Researcher: The target is a putative phage head-tail adaptor of the SPP1 family, from Bacillaceae, and the binder is an antibody Fv.

Target sequence: MNIGRLKHRISLIEEVQTETTNGFKQKEWVEVKKTWSDIHTYQRSKKVENDKEFEEVTIVFTLRYQTINKNHRIRYQGKDFIIQSVQDKTFEKRFLEVSASEVV

Starting design: VH: EVKLLESGPGLVQPSQTLSLTCTVSGFSDDSDSDSWVRQPPGKGLEWIAAITDNGALLYNSALKSRLSINRDTSKSQVFLKMNSLQTEDTAIYFCTRGNLSGGFEYWGPGTMVTVSS VL: DIQMTQSPPSLSASLGDKVTITCQASQDIQVLLAWYQQKPGKAPRQLIRYARIPQLGTPSRFSGSGSGRDFSFSISNVASEDIASYYCLQAEPLSTFGAGTKLEIK

Folding the sequences together gives this model.
Amino acid sequence: MNIGRLKHRISLIEEVQTETTNGFKQKEWVEVKKTWSDIHTYQRSKKVENDKEFEEVTIVFTLRYQTINKNHRIRYQGKDFIIQSVQDKTFEKRFLEVSASEVV
Amino acid sequence: EVKLLESGPGLVQPSQTLSLTCTVSGFSDDSDSDSWVRQPPGKGLEWIAAITDNGALLYNSALKSRLSINRDTSKSQVFLKMNSLQTEDTAIYFCTRGNLSGGFEYWGPGTMVTVSS
Amino acid sequence: DIQMTQSPPSLSASLGDKVTITCQASQDIQVLLAWYQQKPGKAPRQLIRYARIPQLGTPSRFSGSGSGRDFSFSISNVASEDIASYYCLQAEPLSTFGAGTKLEIK
């Protein structure tokens, strides 16, 4: 894979407060930016919730260097992902690796 | 609630270096950066520089060679230096905090800098 | 660098009018645009972010729209307290303000 070729279009979404026509305030997730990304599945630890065992899967998105707000989430192919970490692993300010987990 | 307060020298002479300090207090989940914005008297707003919470430095391209922005996190302060001042650098200098994608939500009252002999 | 062309540079309106200010970006900025109000002698106040999302406390008569390169900001039912200069901001670094629009009430 050629480094720097980012093949997938993802959306950064942000939770914003909006008003209904009746003036009632509510929160919603809106797309604020689209960006190119490479995507890798990264197998994780097993979790136990309600006496059931689950495999937690972390997705790593590779983006060009840009500001990622801690209130951002990633939307890709109709699924939302909570950002867990943002790292510039090479300290070159060229690419970011964003670890995220799907919202279920 | 975020509060910002600029401090600076007021009157400076041409060719000197401007040093500005912004003291930032309070917290906002939405913010990721601090910026400097200036406004010459009777003119519009001009973004100058930003420093992100993760340490990225951004400068207005026309001014970059004369600018330095840095942060002292222990004092919650952001600093701007501008070298080789000219009379055209006379402006109100605002410190802002916000989300670089969403813009500048919090503004200080500004500090006037006059560059004159 | 992204250039922002804001129009008109000034407006004169009567109370109750609807006014519209436009900004055009030199390239696609998606929805990364904010609108500011600045009253004389004061710091700017953000009214709208992401082209259309009002900030908390923004009166409902203020609205924004657009995406890509062409953006509009409207004030319906203009009131005397709306006398100010208005600026758009392309928010993606390196950030760029429009030249501003002065609103006066005749």
């Amino acid at each position: 894979m050629n480094i720097g070729r980012l093949k997938h279009r993802i959306s950064l979404i942000e939770e914003v407060q909006t008003e209904t026509t009746n003036g009632f305030k509510q929160k919603e997730w809106v797309e604020v930016k689209k960006t190119w990304s490479d995507i890798h599945t990264y197998q994780r630890s097993k979790k136990v919730e309600n006496d059931k065992e689950f495999e937690e899967v972390t997705i790593v998105f590779t983006l060009r260097y840009q500001t990622i707000n801690k209130n951002h989430r990633i939307r890709y192919q109709g699924k939302d992902f909570i950002i867990q970490s943002v790292q510039d692993k090479t300290f070159e300010k060229r690419f970011l690796e964003v670890s995220a987990s799907e919202v279920v | 609630e975020v509060k910002l307060l600029e401090s600076g020298p007021g009157l400076v002479q041409p060719s000197q270096t401007l040093s500005l300090t912004c003291t930032v207090s309070g917290f906002s989940d939405d913010s990721d950066s601090d910026s400097w914005v200036r406004q010459p008297p009777g003119k519009g707003l001009e973004w100058i520089a930003a420093i992100t919470d993760n340490g990225a430095l951004l400068y207005n391209s026309a001014l970059k060679s004369r600018l330095s922005i840095n942060r002292d996190t222990s004092k919650s302060q952001v600093f701007l230096k501008m070298n080789s001042l000219q009379t055209e650098d006379t402006a109100i200098y605002f410190c802002t905090r916000g989300n670089l994608s969403g813009g500048f939500e919090y503004w200080g009252p500004g500090t006037m800098v006059t560059v004159s002999s | 660098d992204i250039q922002m062309t804001q129009s008109p540079p000034s407006l004169s309106a009567s109370l109750g009018d609807k006014v519209t200010i436009t900004c055009q970006a030199s390239q696609d900025i998606q929805v990364l645009l904010a609108w500011y109000q600045q009253k004389p002698g004061k710091a700017p106040r953000q009214l709208i972010r992401y082209a259309r999302i009002p900030q908390l406390g923004t009166p409902s008569r203020f609205s924004g729209s657009g995406s890509g390169r062409d953006f509009s900001f409207s004030i319906s039912n203009v009131a005397s307290e709306d006398i100010a200069s208005y600026y758009c901001l392309q928010a993606e670094p390196l950030s760029t303000f429009g030249a501003g629009t002065k609103l006066e009430i005749k």

How does the design sit on the target?

Modeller: All the structures and outcomes here come from computer predictions assessed at the interface, not from measurements. H: and L: mark the binder's heavy and light chains, numbered sequentially, and residues without a prefix are the target's.

The light chain lies mainly across the target's strands. L:R49 forms a salt bridge with E14, while L:Y50 hydrogen-bonds to E14 and rests against V32. L:Q30, L:V31 and L:L32 cover V32 to K34, and L:E92 pairs with K33. L:I53 meets V16, and L:L56 meets K25.

The heavy chain faces a neighbouring loop. The backbones of H:D29 and H:D30 hydrogen-bond to N71 and N69 respectively, H:L100 leans on T67, and H:N99 bridges E14 and N69. This design is the baseline until a trial improves on it.

Researcher: What happens with F to Y at position H:27, in CDR-H1?

Modeller: It comes out level with the baseline in the prediction and is not kept. The phenylalanine only grazes K70, and the tyrosine's added hydroxyl finds no lasting partner. Elsewhere, H:D30 ends up near the like-charged E14 and L:Q30 stops packing against K34, with little net effect.

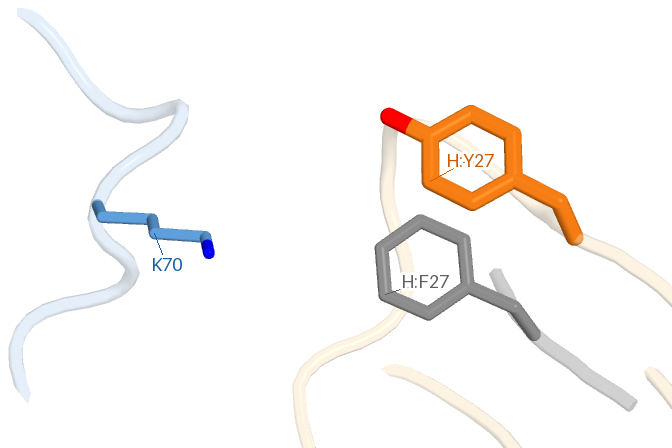
F to Y at position H:27 beside K70, with the old side chain gray, the new one orange and the target's residues blue. Here and below, any dashes link polar atoms that lie close in one sampled model; the text goes by what most predictions agree on, which may be fewer bonds.

Researcher: What about G to S at position H:55, in CDR-H2, with Y to F at position L:50, in CDR-L2?

Modeller: The pair falls far behind, and the prediction cannot place the antibody reliably. Phenylalanine keeps the ring that lies against E14 and V32 but lacks the hydroxyl that bonds to E14, a plausible cost. H:G55 has no regular contact, though glycine can matter for loop shape, so either substitution could be responsible.

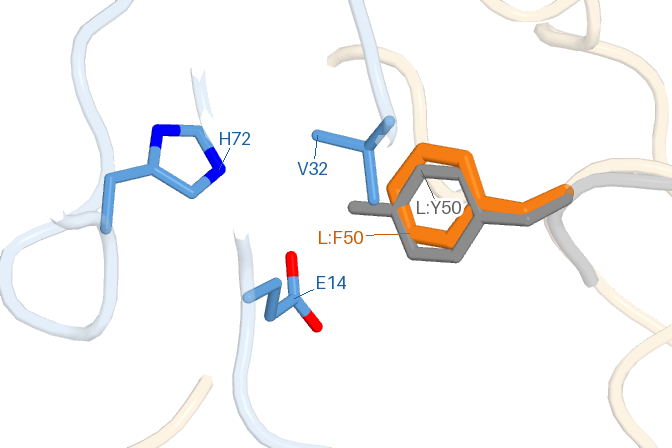
Y to F at position L:50, laid onto the earlier design's pose, with E14, V32 and H72.

Researcher: And N to K at position H:99, in CDR-H3?

Modeller: The prediction has it about even, so the asparagine stays. Lysine trades the hydrogen bond to E14 and the contact with N69 for a salt bridge and packing with E14. Since L:R49 already pairs with that glutamate, another positive charge may add little.

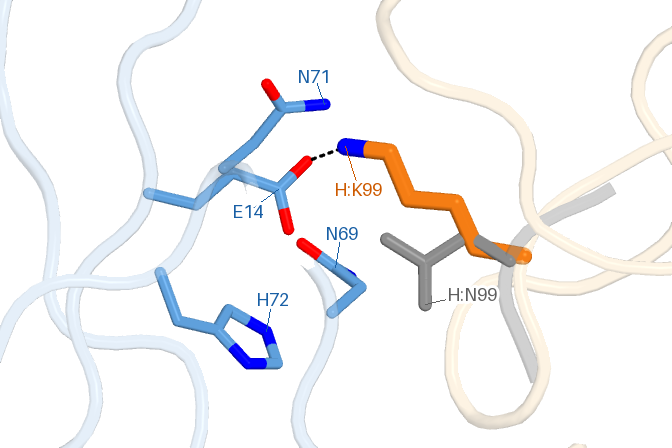
N to K at position H:99, with E14, N69, N71 and H72.

Researcher: Take Y to W at position L:50 and I to V at position L:53, both in CDR-L2.

Modeller: Together they come out far behind, with no dependable predicted arrangement. Tryptophan is bulkier than tyrosine and cannot offer E14 a hydrogen bond from the same spot, while valine shortens the side chain that reaches V16. Both could disturb the fit against the strands, and the trial cannot separate them.

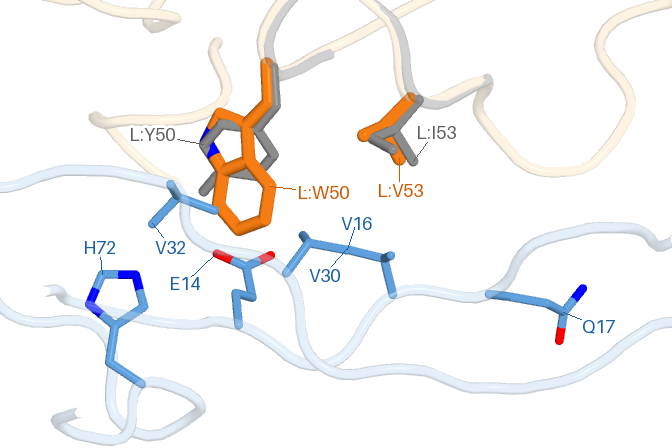
Y to W at position L:50 and I to V at position L:53, laid onto the earlier design's pose, with E14, V16 and V32.

Researcher: How does D to S at position H:29, in CDR-H1, fare with Q to D at position L:30, in CDR-L1?

Modeller: It lands far behind, and the modelled placement becomes uncertain. H:D29 bonds to N71 through its backbone, which serine could in principle do too. L:Q30 lies along K33 and K34 and hydrogen-bonds to the backbone of K34, a role the shorter, charged aspartate may not fill. That makes L:30 a suspect, though it is not isolated here.

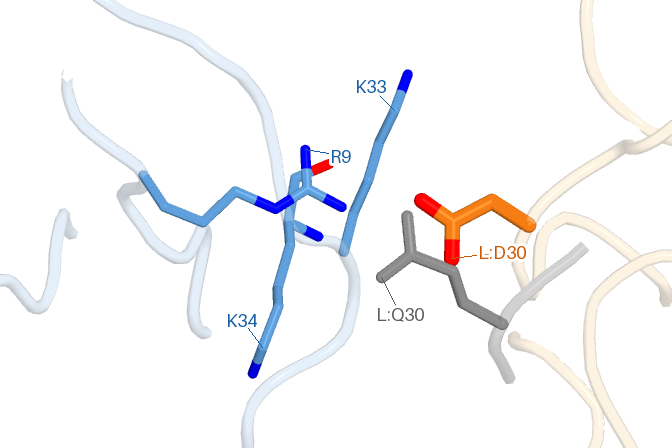
Q to D at position L:30, with R9, K33 and K34.

Researcher: What does A to K at position H:56, in CDR-H2, do?

Modeller: It puts the design far behind in the prediction. The alanine just brushes Y65, and with lysine no trustworthy complex emerges. A long, positive side chain may be hard to accommodate near Y65 and K93, but the old contact alone does not explain so large a drop.

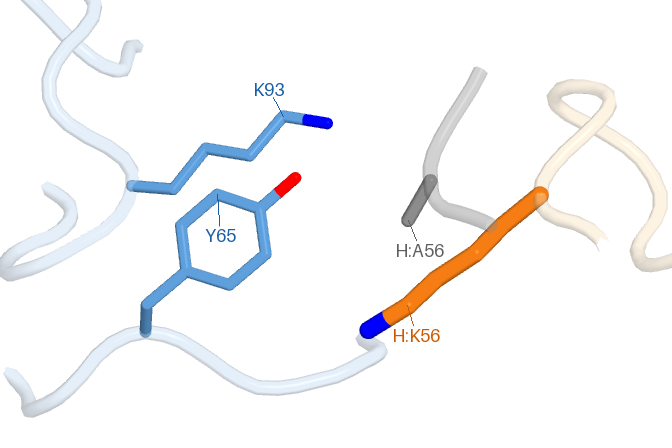
A to K at position H:56, with Y65 and K93.

Researcher: And Q to E at position L:30 by itself?

Modeller: This comes out far behind, with the antibody's position left in doubt. An acid beside K33 and K34 looks attractive, but glutamate lacks the amide NH₂ with which glutamine can donate a hydrogen bond to the backbone of K34. Losing that donor could account for the aspartate result as well.

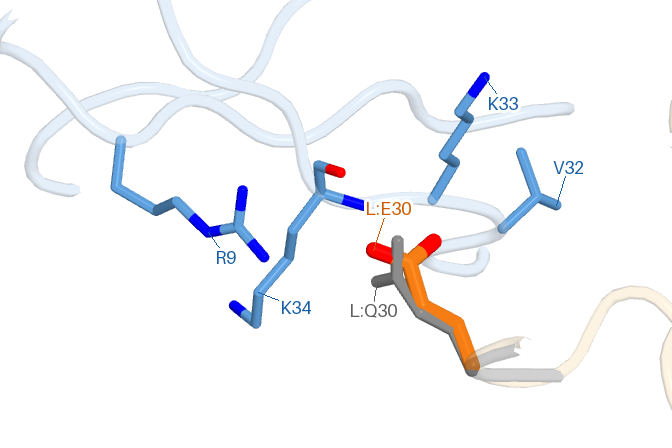
Q to E at position L:30, laid onto the earlier design's pose, with R9, V32, K33 and K34.

Researcher: What about S to M at position H:101, in CDR-H3?

Modeller: It comes out far ahead in the prediction and becomes the baseline. Serine hardly reaches H72, whereas methionine nestles against L12, K33 and H72. Its long, flexible, nonpolar side chain seems to fill space between the strands and the loop that serine leaves empty. H:D32 also gains a hydrogen bond and packing with N69.

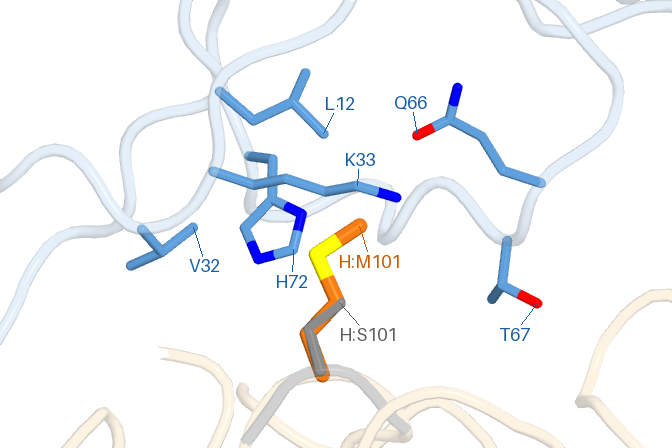
S to M at position H:101, with L12, V32, K33, Q66, T67 and H72.

Researcher: On that baseline, how does N to S at position H:99 do?

Modeller: It is neither ahead nor behind, and is not adopted. The shorter serine gives up the hydrogen bond to E14 and makes no consistent contact instead, which suggests that this bond contributes little.

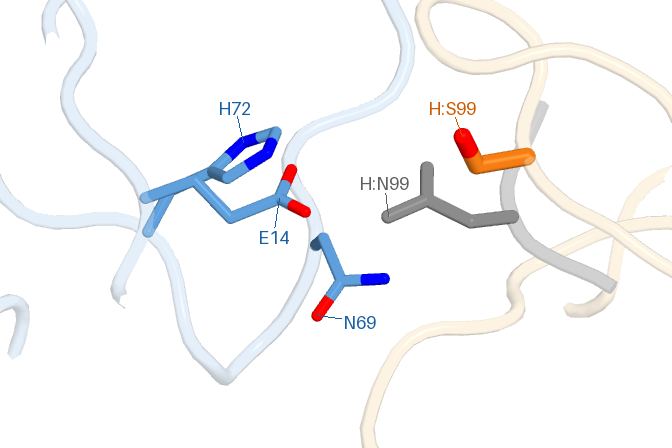
N to S at position H:99, with E14, N69 and H72.

Researcher: And Y to S at position L:50?

Modeller: The prediction places it far behind and finds no convincing fit. Serine keeps a hydroxyl, but loses the ring that covers V32 and holds that hydroxyl out to E14. This substitution is made alone, so it shows that the tyrosine matters in its own right.

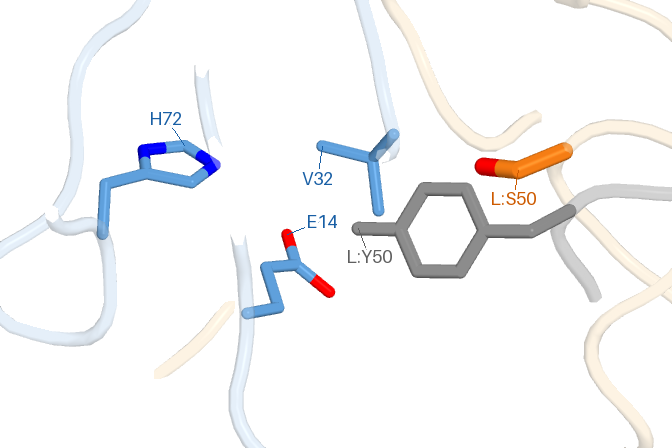
Y to S at position L:50, with E14, V32 and H72.

Researcher: Consider Y to N at position L:50 with E to S at position L:92, in CDR-L3.

Modeller: That combination drops far behind, again without a reliable predicted complex. Asparagine can hydrogen-bond, but lacks tyrosine's reach toward E14 and its broad face for V32. Serine cannot reproduce the salt bridge from L:E92 to K33. How much each loss costs is unresolved.

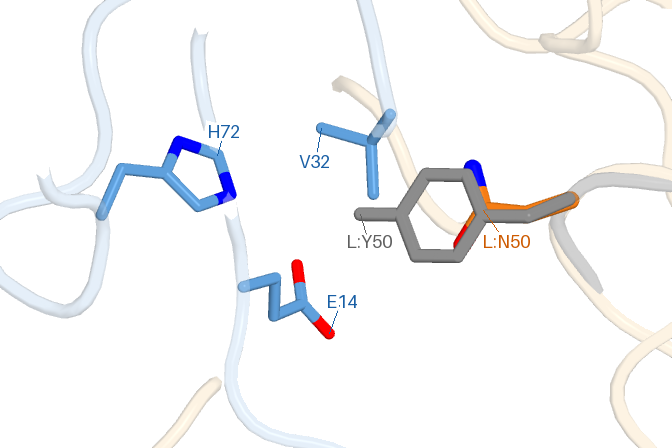
Y to N at position L:50, laid onto the earlier design's pose, with E14, V32 and H72.

Researcher: What happens with Y to K at position L:50?

Modeller: Lysine comes out far behind, leaving the modelled docking unsettled. Its charge could complement E14, but a flexible chain is a poor substitute for a flat ring against V32. Every replacement so far fits the idea that this site needs tyrosine's ring and hydroxyl together.

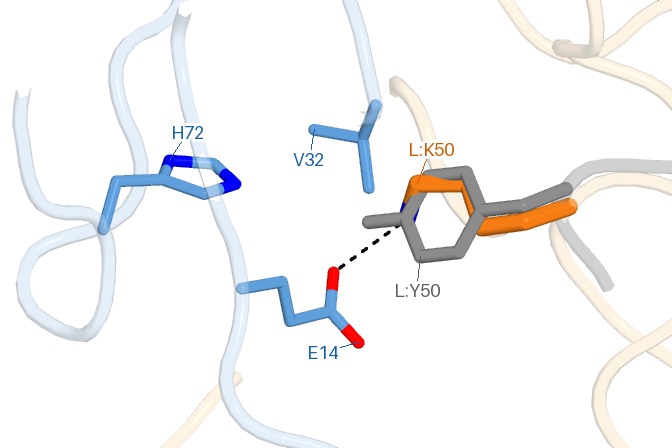
Y to K at position L:50, with E14, V32 and H72.

Researcher: How about A to L at position H:56 with N to Y at position H:99?

Modeller: The pair comes out behind in the prediction and is set aside. Leucine reaches Y65, which alanine does not steadily contact in this baseline. Tyrosine gives up the bond to E14 but hydrogen-bonds to N69 and N71 and rests against N69, while H:D32 loses its packing there. The added bulk at either position may cost more than the new contacts return.

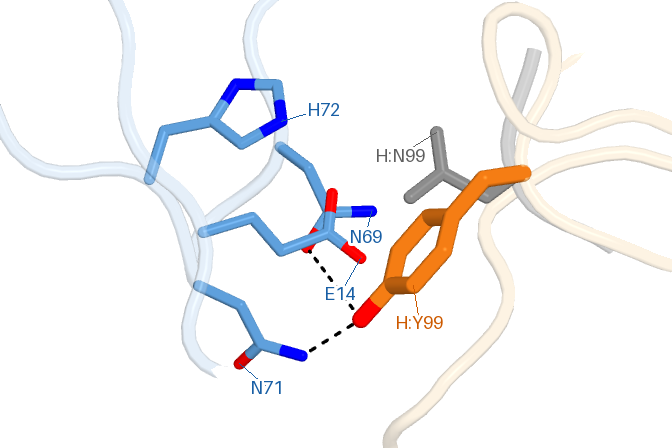
N to Y at position H:99, with E14, N69, N71 and H72.

Researcher: And D to Y at position H:29 with R to E at position L:49, in the framework?

Modeller: They finish far behind, and the prediction settles on no credible placement. Glutamate replaces the arginine's salt bridge to E14 with a like charge, so repulsion is a likely contributor. But H:29, whose backbone bonds to N71, also becomes much bulkier and may share the blame.

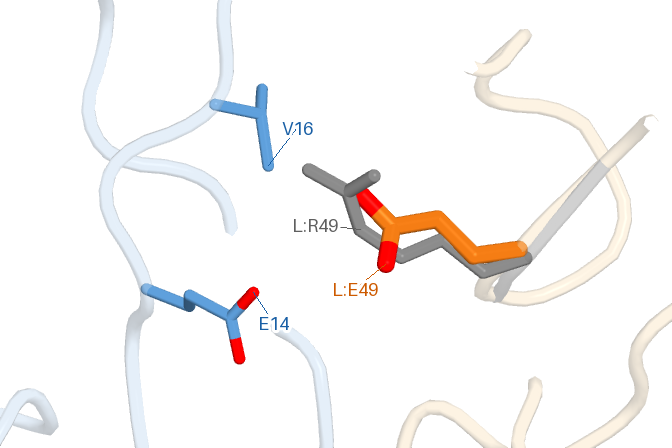
R to E at position L:49, laid onto the earlier design's pose, with E14 and V16.

Researcher: What comes of S to N at position H:31, in CDR-H1, with L to P at position H:57, in CDR-H2?

Modeller: This pair comes out ahead in the prediction, and both substitutions enter the baseline. The contacts do not explain why. The serine skims K70 and N71, and the asparagine skims N69 and K70. Neither residue at H:57 holds a contact, and H:D32 loses its hydrogen bond and packing with N69. Proline might stiffen its loop helpfully, but that is conjecture.

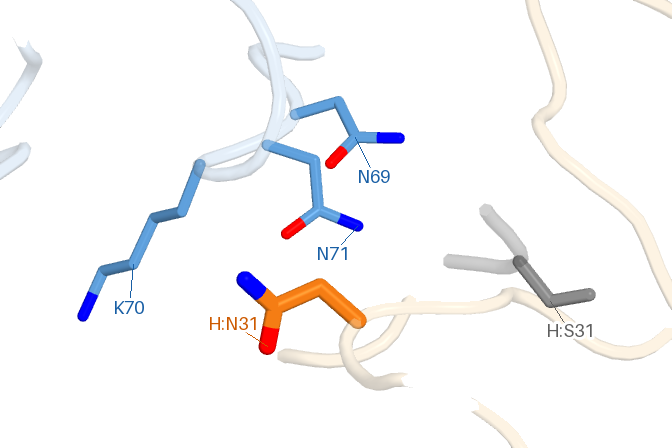
S to N at position H:31, with the old binder laid onto the new pose, beside N69, K70 and N71.

Researcher: What about D to W at position H:53 and N to L at position H:54, both in CDR-H2?

Modeller: The prediction puts them ahead, and both are carried forward. Neither old residue engages the target consistently. Tryptophan spreads over N69, K70 and V86 and hydrogen-bonds to the backbone of I68, while leucine also meets V86. Larger nonpolar side chains appear to suit this patch, though the credit belongs to the pair. In addition, the backbone of H:P57 bonds to K93, H:N99 contacts N69, and H:M101 reaches Q66.

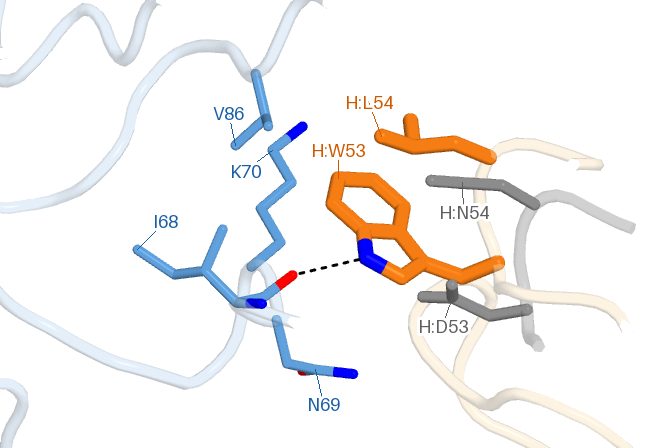
D to W at position H:53 and N to L at position H:54, with I68, N69, K70 and V86.

Researcher: And D to F at position H:32, in CDR-H1?

Modeller: It ties with the baseline in the prediction, so the aspartate remains. H:D32 now only glances off N69, and phenylalanine finds nothing to rest against, so there seems little to lose or gain.

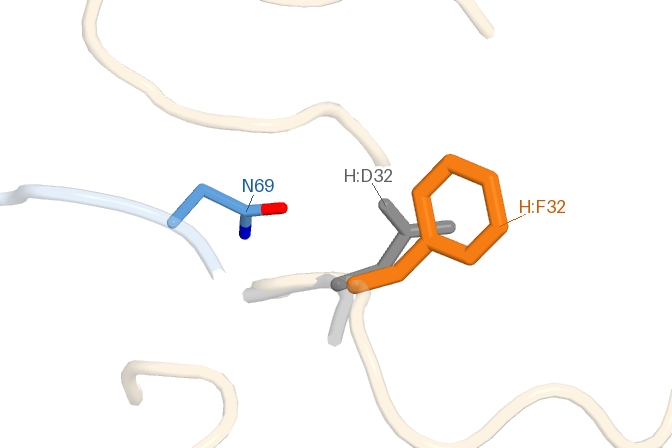
D to F at position H:32, with N69.

Researcher: How does P to L at position L:54, in CDR-L2, do with A to T at position L:91, in CDR-L3?

Modeller: The result is about level, and neither is kept. Both old residues lack regular contacts, as does the threonine, and leucine only just reaches Q17. L:L56 gains packing with Q17, but H:M101 loses Q66 and L:E92 loses the hydrogen bonds it makes to T67 in the baseline. These shifts may offset one another.

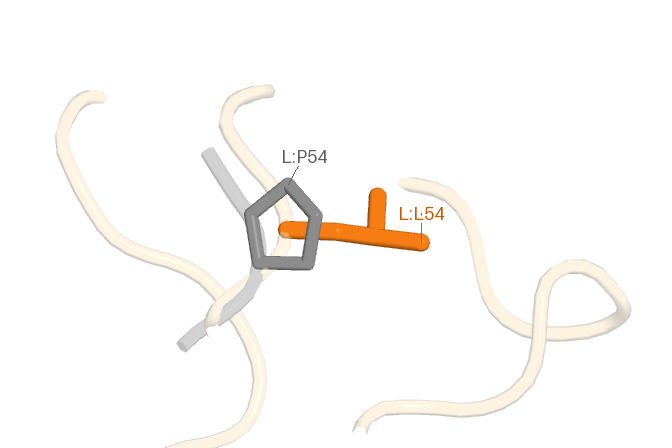
P to L at position L:54, with no target residue close enough to be drawn.

Researcher: Which design is best overall?

Modeller: It is the one carrying H:N31, H:W53, H:L54, H:P57 and H:M101, with the light chain unchanged. It comes out far ahead of the start, and its interface is predicted with confidence, although whether it really binds is unknown.

Final design: VH: EVKLLESGPGLVQPSQTLSLTCTVSGFSDDNDSDSWVRQPPGKGLEWIAAITWLGAPLYNSALKSRLSINRDTSKSQVFLKMNSLQTEDTAIYFCTRGNLMGGFEYWGPGTMVTVSS VL: DIQMTQSPPSLSASLGDKVTITCQASQDIQVLLAWYQQKPGKAPRQLIRYARIPQLGTPSRFSGSGSGRDFSFSISNVASEDIASYYCLQAEPLSTFGAGTKLEIK

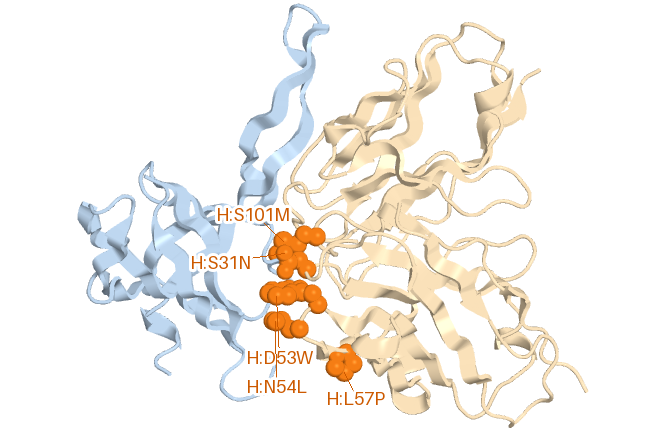
The whole final complex, with the target pale blue, the binder pale orange and the side chains that differ from the start as orange spheres.

Researcher: So what does this target want from a binder?

Modeller: On the strands, the predictions favor tyrosine at L:50, bonding to E14 and covering V32, and glutamine's neutral amide at L:30 for the backbone of K34. They also support keeping the charge pairs of L:R49 with E14 and L:E92 with K33, though these are changed only alongside other substitutions.

Between the strands and the loop, they favor a long nonpolar side chain at H:101, where methionine contacts L12, K33, Q66, T67 and H72. Beside it, H:L100 and L:P93 rest on T67. The patch from I68 to K70 and V86 suits tryptophan at H:53 together with leucine at H:54. H:N31 and H:P57 are also favored as a pair, for less clear reasons.

The substitutions tried singly at H:27, H:32 and H:99 make little difference. The predictions argue against replacing L:Y50, putting an acid at L:30 or L:49, or enlarging H:A56, especially to lysine. A complementary charge nearby is no substitute for a side chain with the shape and hydrogen-bonding groups to fit the site.